Design review of a minibinder against a YdhG-like protein

The starting design was a helical minibinder of 75 residues, and the prediction could not settle on where it sat against its target, a YdhG-like domain-containing protein from unclassified Bacteroides.

Target sequence: MNDDPKVIEYINAAQSHQKEIMLTIRKMIFELVPDVGEAIKWGTPVYSRIKNICYMAAFKKHVTFAFYNGQMLKDPDGILEGTGKMMKHIKFKKIEDVDQEQIKKWILEGFYV

Starting binder sequence: DLTEEEIDEPLDMLFGFVDELFDDVKDAPEEVAKKVEEYEKKADELAAEVTDKSDKDYIKKIQKLLEKLRELIRQ

A model of the two together, with the target as the first chain:
């Protein structure tokens, strides 16, 4: 089973513009990683192959998209943020902030490299 | 090590969620206060499970951030 109805419930409960952001990210993940596992962990959608790779979460003013091993992603311009051990994230306030070309590259790196 | 991975992922996730609360604390202090209470319980649960010193120190860092959030809520 690749999709989780609890994730759909989470996305549908978010503000309209955040729902659009999360659906766009989710679509990219499933297009690029058709065998991805999807679940709710810590109240948010988490995406996995063998281990957890990334999550997304809606907050009041933004959507966070985070990679558990984000320190290993190619980010020469320093777009990814975070001070955790390995985790890095990016914040989206509106759909226009979602650079799909860049996000797809990080999804592929996170899941396949 | 599977045991370290099982602890490191929840710790990084908890840290990330606690860090995100700083963006909301001025606009939604009551919502943040509820999550601070929830995340304090999660930090205590993780503290009871970890044995490694670096994980214990990481949990203390998370707990200090939660206390800072409580201070900001009081302002």
């Amino acid at each position: 089973m690749n999709d989780d109805p609890k994730v759909i419930e989470y996305i549908n409960a978010a503000q309209s513009h955040q729902k659009e952001i999360m659906l766009t990210i989710r679509k990219m993940i499933f297009e690029l990683v058709p065998d991805v596992g999807e679940a709710i962990k810590w109240g948010t959608p988490v995406y996995s192959r063998i281990k957890n790779i990334c999550y997304m979460a809606a907050f009041k003013k933004h959507v966070t998209f985070a990679f558990y091993n984000g320190q290993m992603l190619k980010d020469p311009d320093g777009i990814l943020e975070g001070t955790g051990k390995m985790m890095k994230h990016i914040k989206f306030k509106k759909i226009e902030d979602v650079d799909q070309e860049q996000i797809k590259k990080w999804i592929l790196e996170g899941f396949y490299v | 090590d599977l045991t370290e991975e099982e602890i490191d992922e929840p710790l990084d996730m908890l840290f990330g969620f606690v860090d995100e609360l700083f963006d909301d604390v001025k606009d939604a202090p009551e919502e943040v206060a509820k999550k601070v209470e929830e995340y304090e319980k999660k930090a205590d649960e993780l503290a009871a499970e970890v044995t490694d010193k670096s994980d214990k120190d990481y949990i203390k860092k998370i707990q200090k951030l939660l206390e800072k959030l409580r201070e900001l809520i009081r302002q």

The structures and binding effects described here were computed rather than measured, and are best read as informed guesses. Each variant was made from the running best, initially the starting design, and compared with it.

1. F17W/E20Y put large aromatic side chains at two positions in the binder's first helix, where neither Phe17 nor Glu20 had an identifiable partner. The variant was predicted to bind worse and was dropped. The binder still had no reliable placement, so no contact could explain the loss.

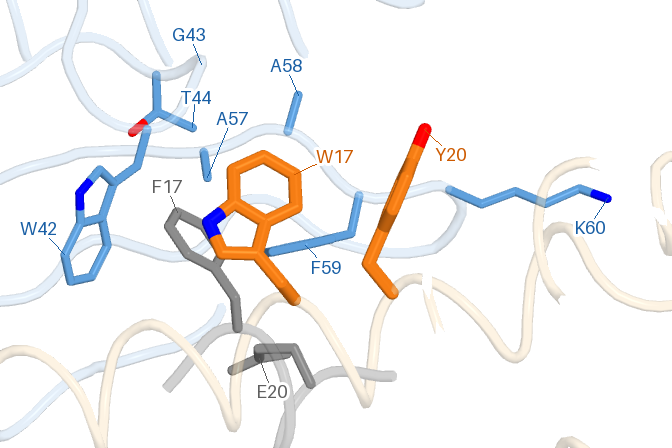
F17W/E20Y near target Trp42, Thr44 and Phe59, with old side chains in gray, new ones in orange and target residues in blue. Throughout, dashed lines are the polar contacts of just the one model drawn; the text counts only contacts that most of the models share.

2. E9D/L46H shortened Glu9 in the binder's first helix and replaced Leu46 in its second with the more polar histidine. Neither original residue had dependable target contacts. Adding the pair was expected to weaken binding, and the starting design stayed. The binder's position remained uncertain, as did the share of each substitution in the result.

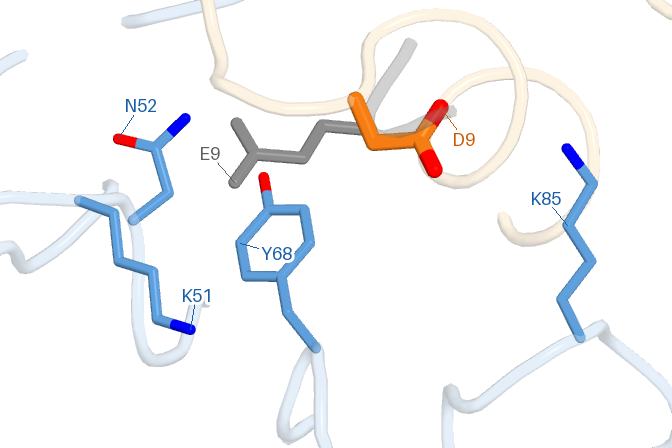
E9D, shown with target Lys51, Asn52, Tyr68 and Lys85.

3. E5I/P10F/F17P/D27E changed four residues along the binder's first helix, all without established partners. Once these substitutions were made, the modelled interaction was undermined, and they were discarded. No trustworthy arrangement emerged. Proline lacks the backbone hydrogen that helical bonding requires, so Pro17 may have disturbed the helix, but it was not tested alone.

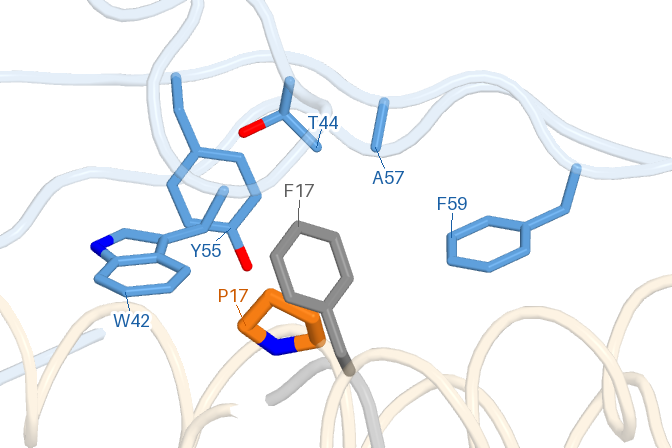
F17P, shown with target Trp42, Thr44, Tyr55 and Phe59.

4. P10F alone exchanged binder Pro10, whose contacts were unresolved, for an aromatic residue generally better suited to a helix. Under this substitution, predicted affinity held about steady, and the starting design remained the running best. A ring at this position was apparently not enough to give the binder a definite site.

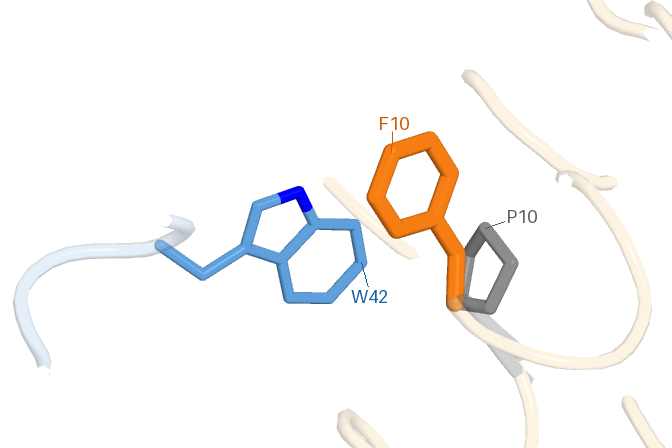
P10F, shown with target Trp42.

5. E5S/E20D removed the charge of binder Glu5 and shortened Glu20, neither of which could be assigned a target contact. The pair seemed inconsequential for computed binding and was not kept. With the complex still poorly defined, this said little about what either position would need in a formed interface.

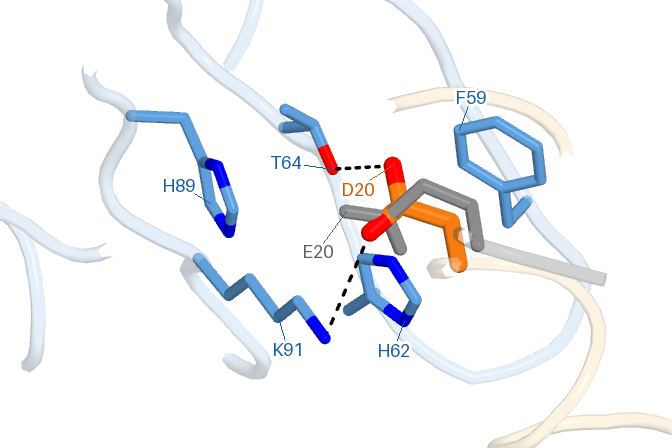
E20D, shown with target Phe59, His62, Thr64 and Lys91.

6. E9Q/P10F turned binder Glu9 into its neutral amide counterpart and again replaced Pro10, both still lacking known partners. The predicted grip on the target was tighter than before, and this variant became the running best. The binder now had a defined position. Its Gln9 hydrogen-bonded to the backbone and side chain of target Asn52 and rested against target Tyr68, while its Phe10 met target Trp42. Since P10F alone had made no real difference, Gln9 appeared decisive, probably because an amide can both donate and accept hydrogen bonds. Whether it needed Phe10 beside it was not tested.

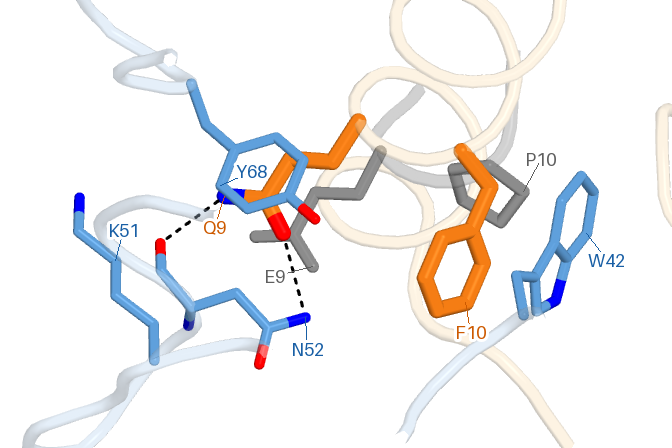
E9Q/P10F, shown with target Trp42, Lys51, Asn52 and Tyr68.

7. Q9L put a hydrophobic side chain in place of binder Gln9, the partner of target Asn52 and Tyr68. This variant was one to drop, with poorer predicted binding. The binder lost its settled placement altogether. Leucine has similar bulk but no side-chain hydrogen bonding, which suggested that the polar link to target Asn52 had been holding the helix in register.

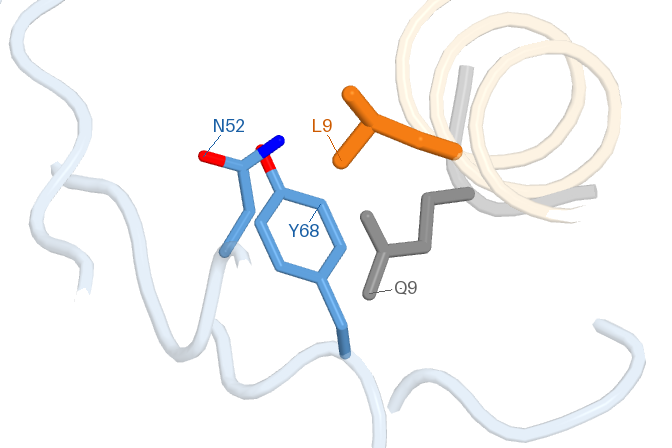
Q9L, shown with target Asn52 and Tyr68.

8. K42F replaced Lys42 in the binder's second helix, which lay against the target's own residue 42, a tryptophan. Adding it was expected to tighten binding, and it was carried forward. Binder Phe42 kept the contact with target Trp42, and a ring plausibly covered the indole better than a flexible, charged chain had. Elsewhere, binder Phe10 reached target Lys41 and binder Glu45 hydrogen-bonded to target Trp42, while binder Phe15 lost touch with target Thr83.

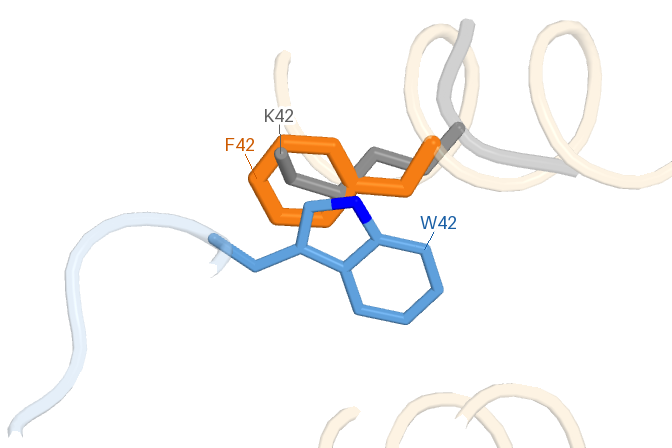
Binder substitution K42F, shown with target Trp42.

9. F17Y added a hydroxyl to binder Phe17, which sat among target Trp42, Thr44, Tyr55 and Phe59. With that change, the modelled interaction was severely undermined, and Phe17 stayed. Tyr17 retained only target Tyr55 and Phe59. The recent contacts from binder Phe10 to target Lys41 and binder Glu45 to target Trp42 vanished, as did that from binder Met13 to target Thr44. A new salt bridge between binder Asp8 and target Lys85 did not compensate. The longer side chain probably did not fit and shifted the helix.

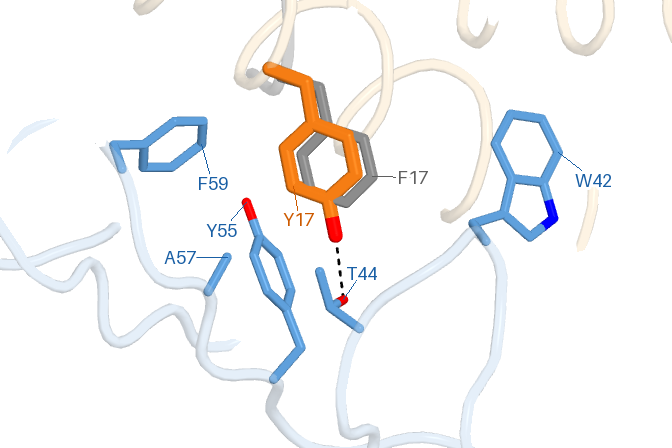
F17Y, shown with target Trp42, Thr44, Tyr55 and Phe59.

10. G16F placed a large ring at binder Gly16, which only grazed target Thr83 and Met87. Predicted affinity went down sharply, and the running best was unchanged. Phe16 contacted target Gly82, Gly84, Met87 and His89, while binder Asp8 paired with target Lys85 and binder Phe17 reached target Ala57. However, hydrogen bonds from binder Asp12 to the target Met87 backbone and from binder Glu20 to target Thr64 were lost, along with the salt bridge from binder Glu31 to target Lys60. In this background, making room for the ring seemed to cost more than its packing returned.

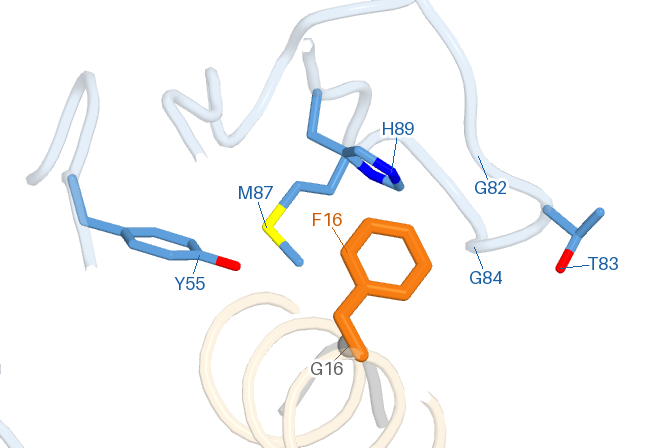
G16F, shown with target Gly82, Gly84, Met87 and His89.

11. F17N exchanged the binder ring lying among target Trp42, Thr44, Tyr55 and Phe59 for a small polar side chain. Placed in the running best, it seemed favorable to predicted binding and was kept. Asn17 hydrogen-bonded to target Thr44 and still touched target Phe59. Binder Phe10 and Met13 gained contact with target Asn52 and Val46, respectively, and binder Asp8 formed a salt bridge with target Lys85. Binder Leu14 left target Trp42, and the hydrogen bonds from binder Asp12 and Glu20 to target Met87 and Thr64 disappeared. A compact partner for the threonine hydroxyl probably suited this spot better than aromatic bulk.

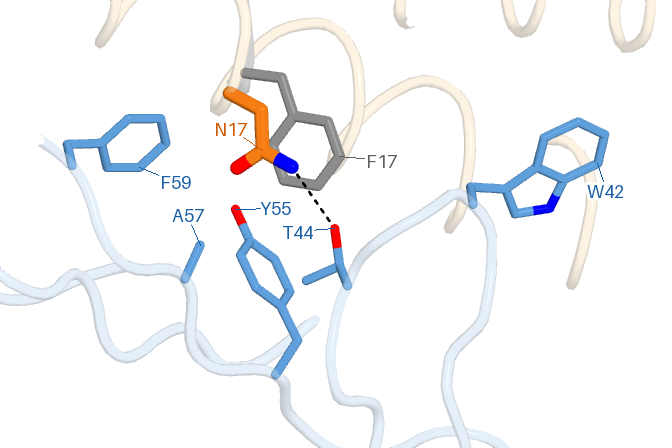
F17N, shown with target Trp42, Thr44, Tyr55 and Phe59.

12. A48K introduced a positive charge at Ala48 in the binder's second helix, a residue with no consistent target contact. The computed grip was about as tight as before, and alanine was retained. Lys48 found no partner either, consistent with a position outside the interface. Contacts from binder Asp23, Asp27 and Tyr58 to target Lys91, Lys61 and Lys85, respectively, dropped away at no evident cost.

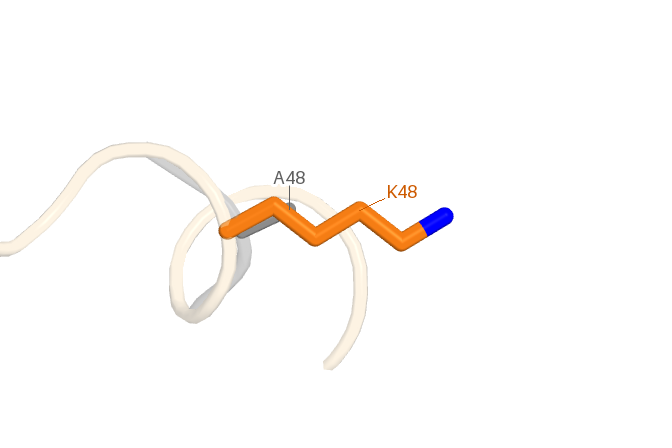
A48K, with no target residue near enough to be drawn.

13. D23L/E38Y replaced two binder acids: Asp23, which formed a salt bridge with target Lys91, and Glu38, which lightly brushed target Gly43. The variant was predicted to bind far worse and was dropped. Leu23 only skimmed target His62 and Lys91, although Tyr38 settled against target Gly43 and binder Lys35 hydrogen-bonded to the target Ala58 backbone. Removing negative charge near a lysine-rich surface may have hurt. Still, the same salt bridge had disappeared harmlessly in variant 12, and neither substitution was isolated.

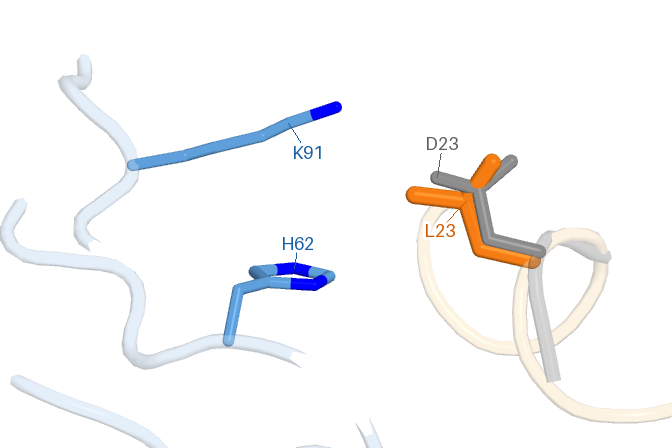
D23L, shown with target His62 and Lys91.

14. D12A/G16F/S54E/Y58V changed the binder residues facing the target stretch from Thr83 to Met87. Binder Asp12 had touched target Gly84, Lys85 and Met87 and hydrogen-bonded to the backbone of Lys85 and Met86, while binder Gly16 just reached target Thr83. In the binder's third helix, Tyr58 leaned on target Lys85 and Ser54 grazed it. Adding the set was expected to make binding tighter, and it became the running best. Ala12 lay against target Met87, and Phe16 against target Thr64, Met87 and His89. Glu54 and Val58 had no lasting partners, and binder Asp8, Asp23 and Asp27 lost contacts with target lysines. The contrast with variant 10 suggested that Phe16 depended on its surroundings. The smaller Ala12, one helical turn away, may have let the ring settle differently, but Asn17 was also new since then, and no single substitution could take the credit.

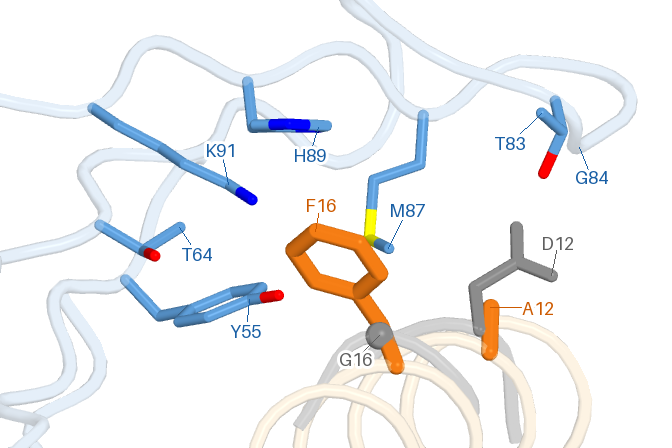
D12A/G16F, shown with target Thr64, Gly84, Met87 and His89.

15. N17H/F42L altered binder Asn17, which bonded to target Thr44 and touched Phe59, and binder Phe42, which covered target Trp42 and Gly43. Once both substitutions were made, the predicted interaction was greatly weakened, and neither was kept. The binder could no longer be placed reliably. Histidine may have been too bulky beside the threonine, or leucine a poor match for the tryptophan, but the effects could not be separated.

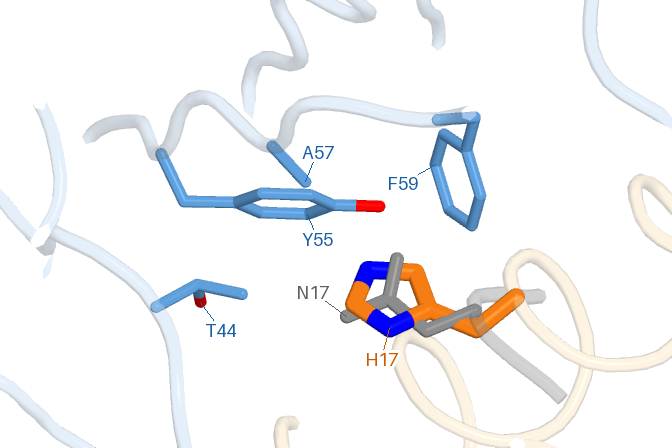
N17H, shown with target Thr44, Tyr55, Ala57 and Phe59.

16. L2M/E5D/E20R/F42L combined changes across the interface. Binder Leu2 had marginal contact with target Trp42, and binder Glu5 formed a salt bridge with target Lys51. Binder Glu20 touched target Phe59, hydrogen-bonded to His62 and paired with Lys91, while binder Phe42 rested on target Trp42 and Gly43. Under these substitutions, computed affinity fell steeply, and the set was rejected. The complex again lost its defined arrangement. Repulsion between binder Arg20 and target Lys91 was a plausible cause, though F42L, shared with variant 15, was also suspect.

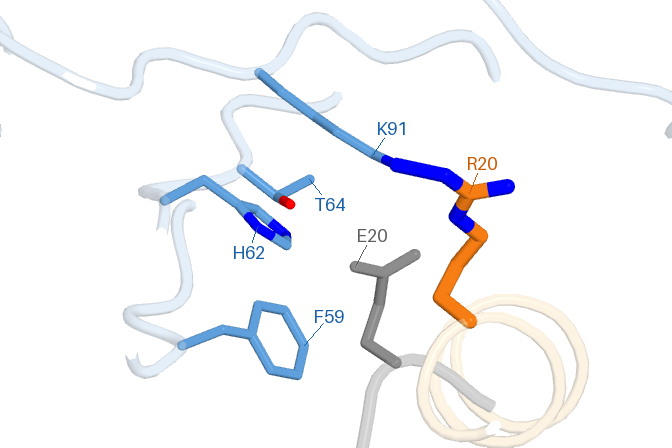
E20R, shown with target Phe59, His62, Thr64 and Lys91.

17. E45A trimmed binder Glu45, which lay beside target Trp42. It appeared to matter little for predicted binding, and the running best kept its glutamate. Ala45 still touched the tryptophan, suggesting that the atoms nearest the backbone supplied the useful contact and the carboxylate was dispensable.

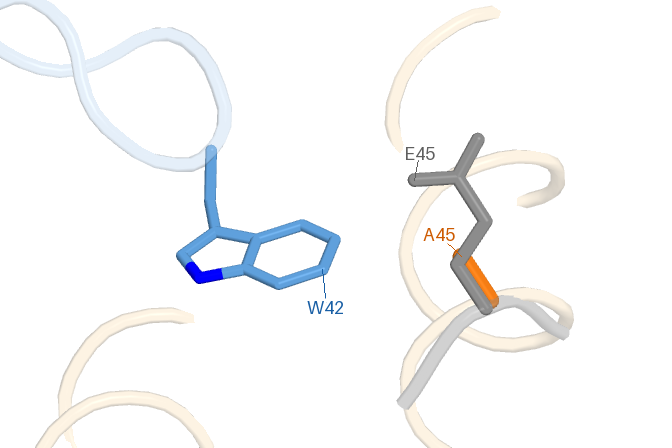
E45A, shown with target Trp42.

The best design overall was variant 14, which carried E9Q/P10F/D12A/G16F/F17N/K42F/S54E/Y58V relative to the start. It was predicted to bind far better than the starting design, with a confidently modelled interface.

Final binder sequence: DLTEEEIDQFLAMLFFNVDELFDDVKDAPEEVAKKVEEYEKFADELAAEVTDKEDKDVIKKIQKLLEKLRELIRQ

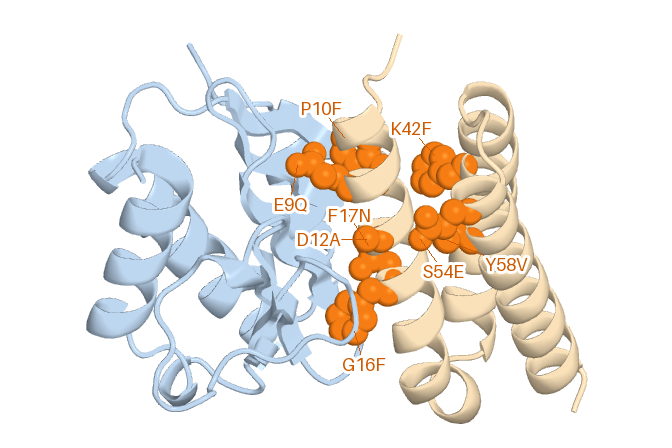
The whole final complex, with the target in pale blue, the binder in pale orange and side chains that differ from the start as orange spheres.

The predictions favored a binder whose first helix lay across the target's strands and neighboring loops, located by two amides. The best-supported choices were binder Gln9, for target Asn52 and Tyr68, and the compact binder Asn17, for target Thr44. Hydrophobic packing lay between them: binder Met13, never varied, contacted target Trp42, Thr44, Val46, Tyr55 and Tyr68, while binder Ala12 and Phe16, favored as part of a set, covered target Met87. Around target Trp42, the favored design placed binder Phe10 and Phe42, supported by Leu46, with a ring preferred over lysine at binder position 42.

That design also kept acids facing the target's lysines, with binder Glu5, Glu20, Asp27 and Glu31 paired to target Lys51, Lys91, Lys61 and Lys60, respectively, though none of these bridges was tested alone. Binder positions 45 and 48 tolerated the changes tried. On the binder, the predictions argued against leucine at 9, tyrosine at 17 and a ring at 16 without changes around it. Less directly, since the evidence came from combined substitutions, they also disfavored losing the ring at 42, reversing the charge at 20, or removing the acids at 23 and 38 together.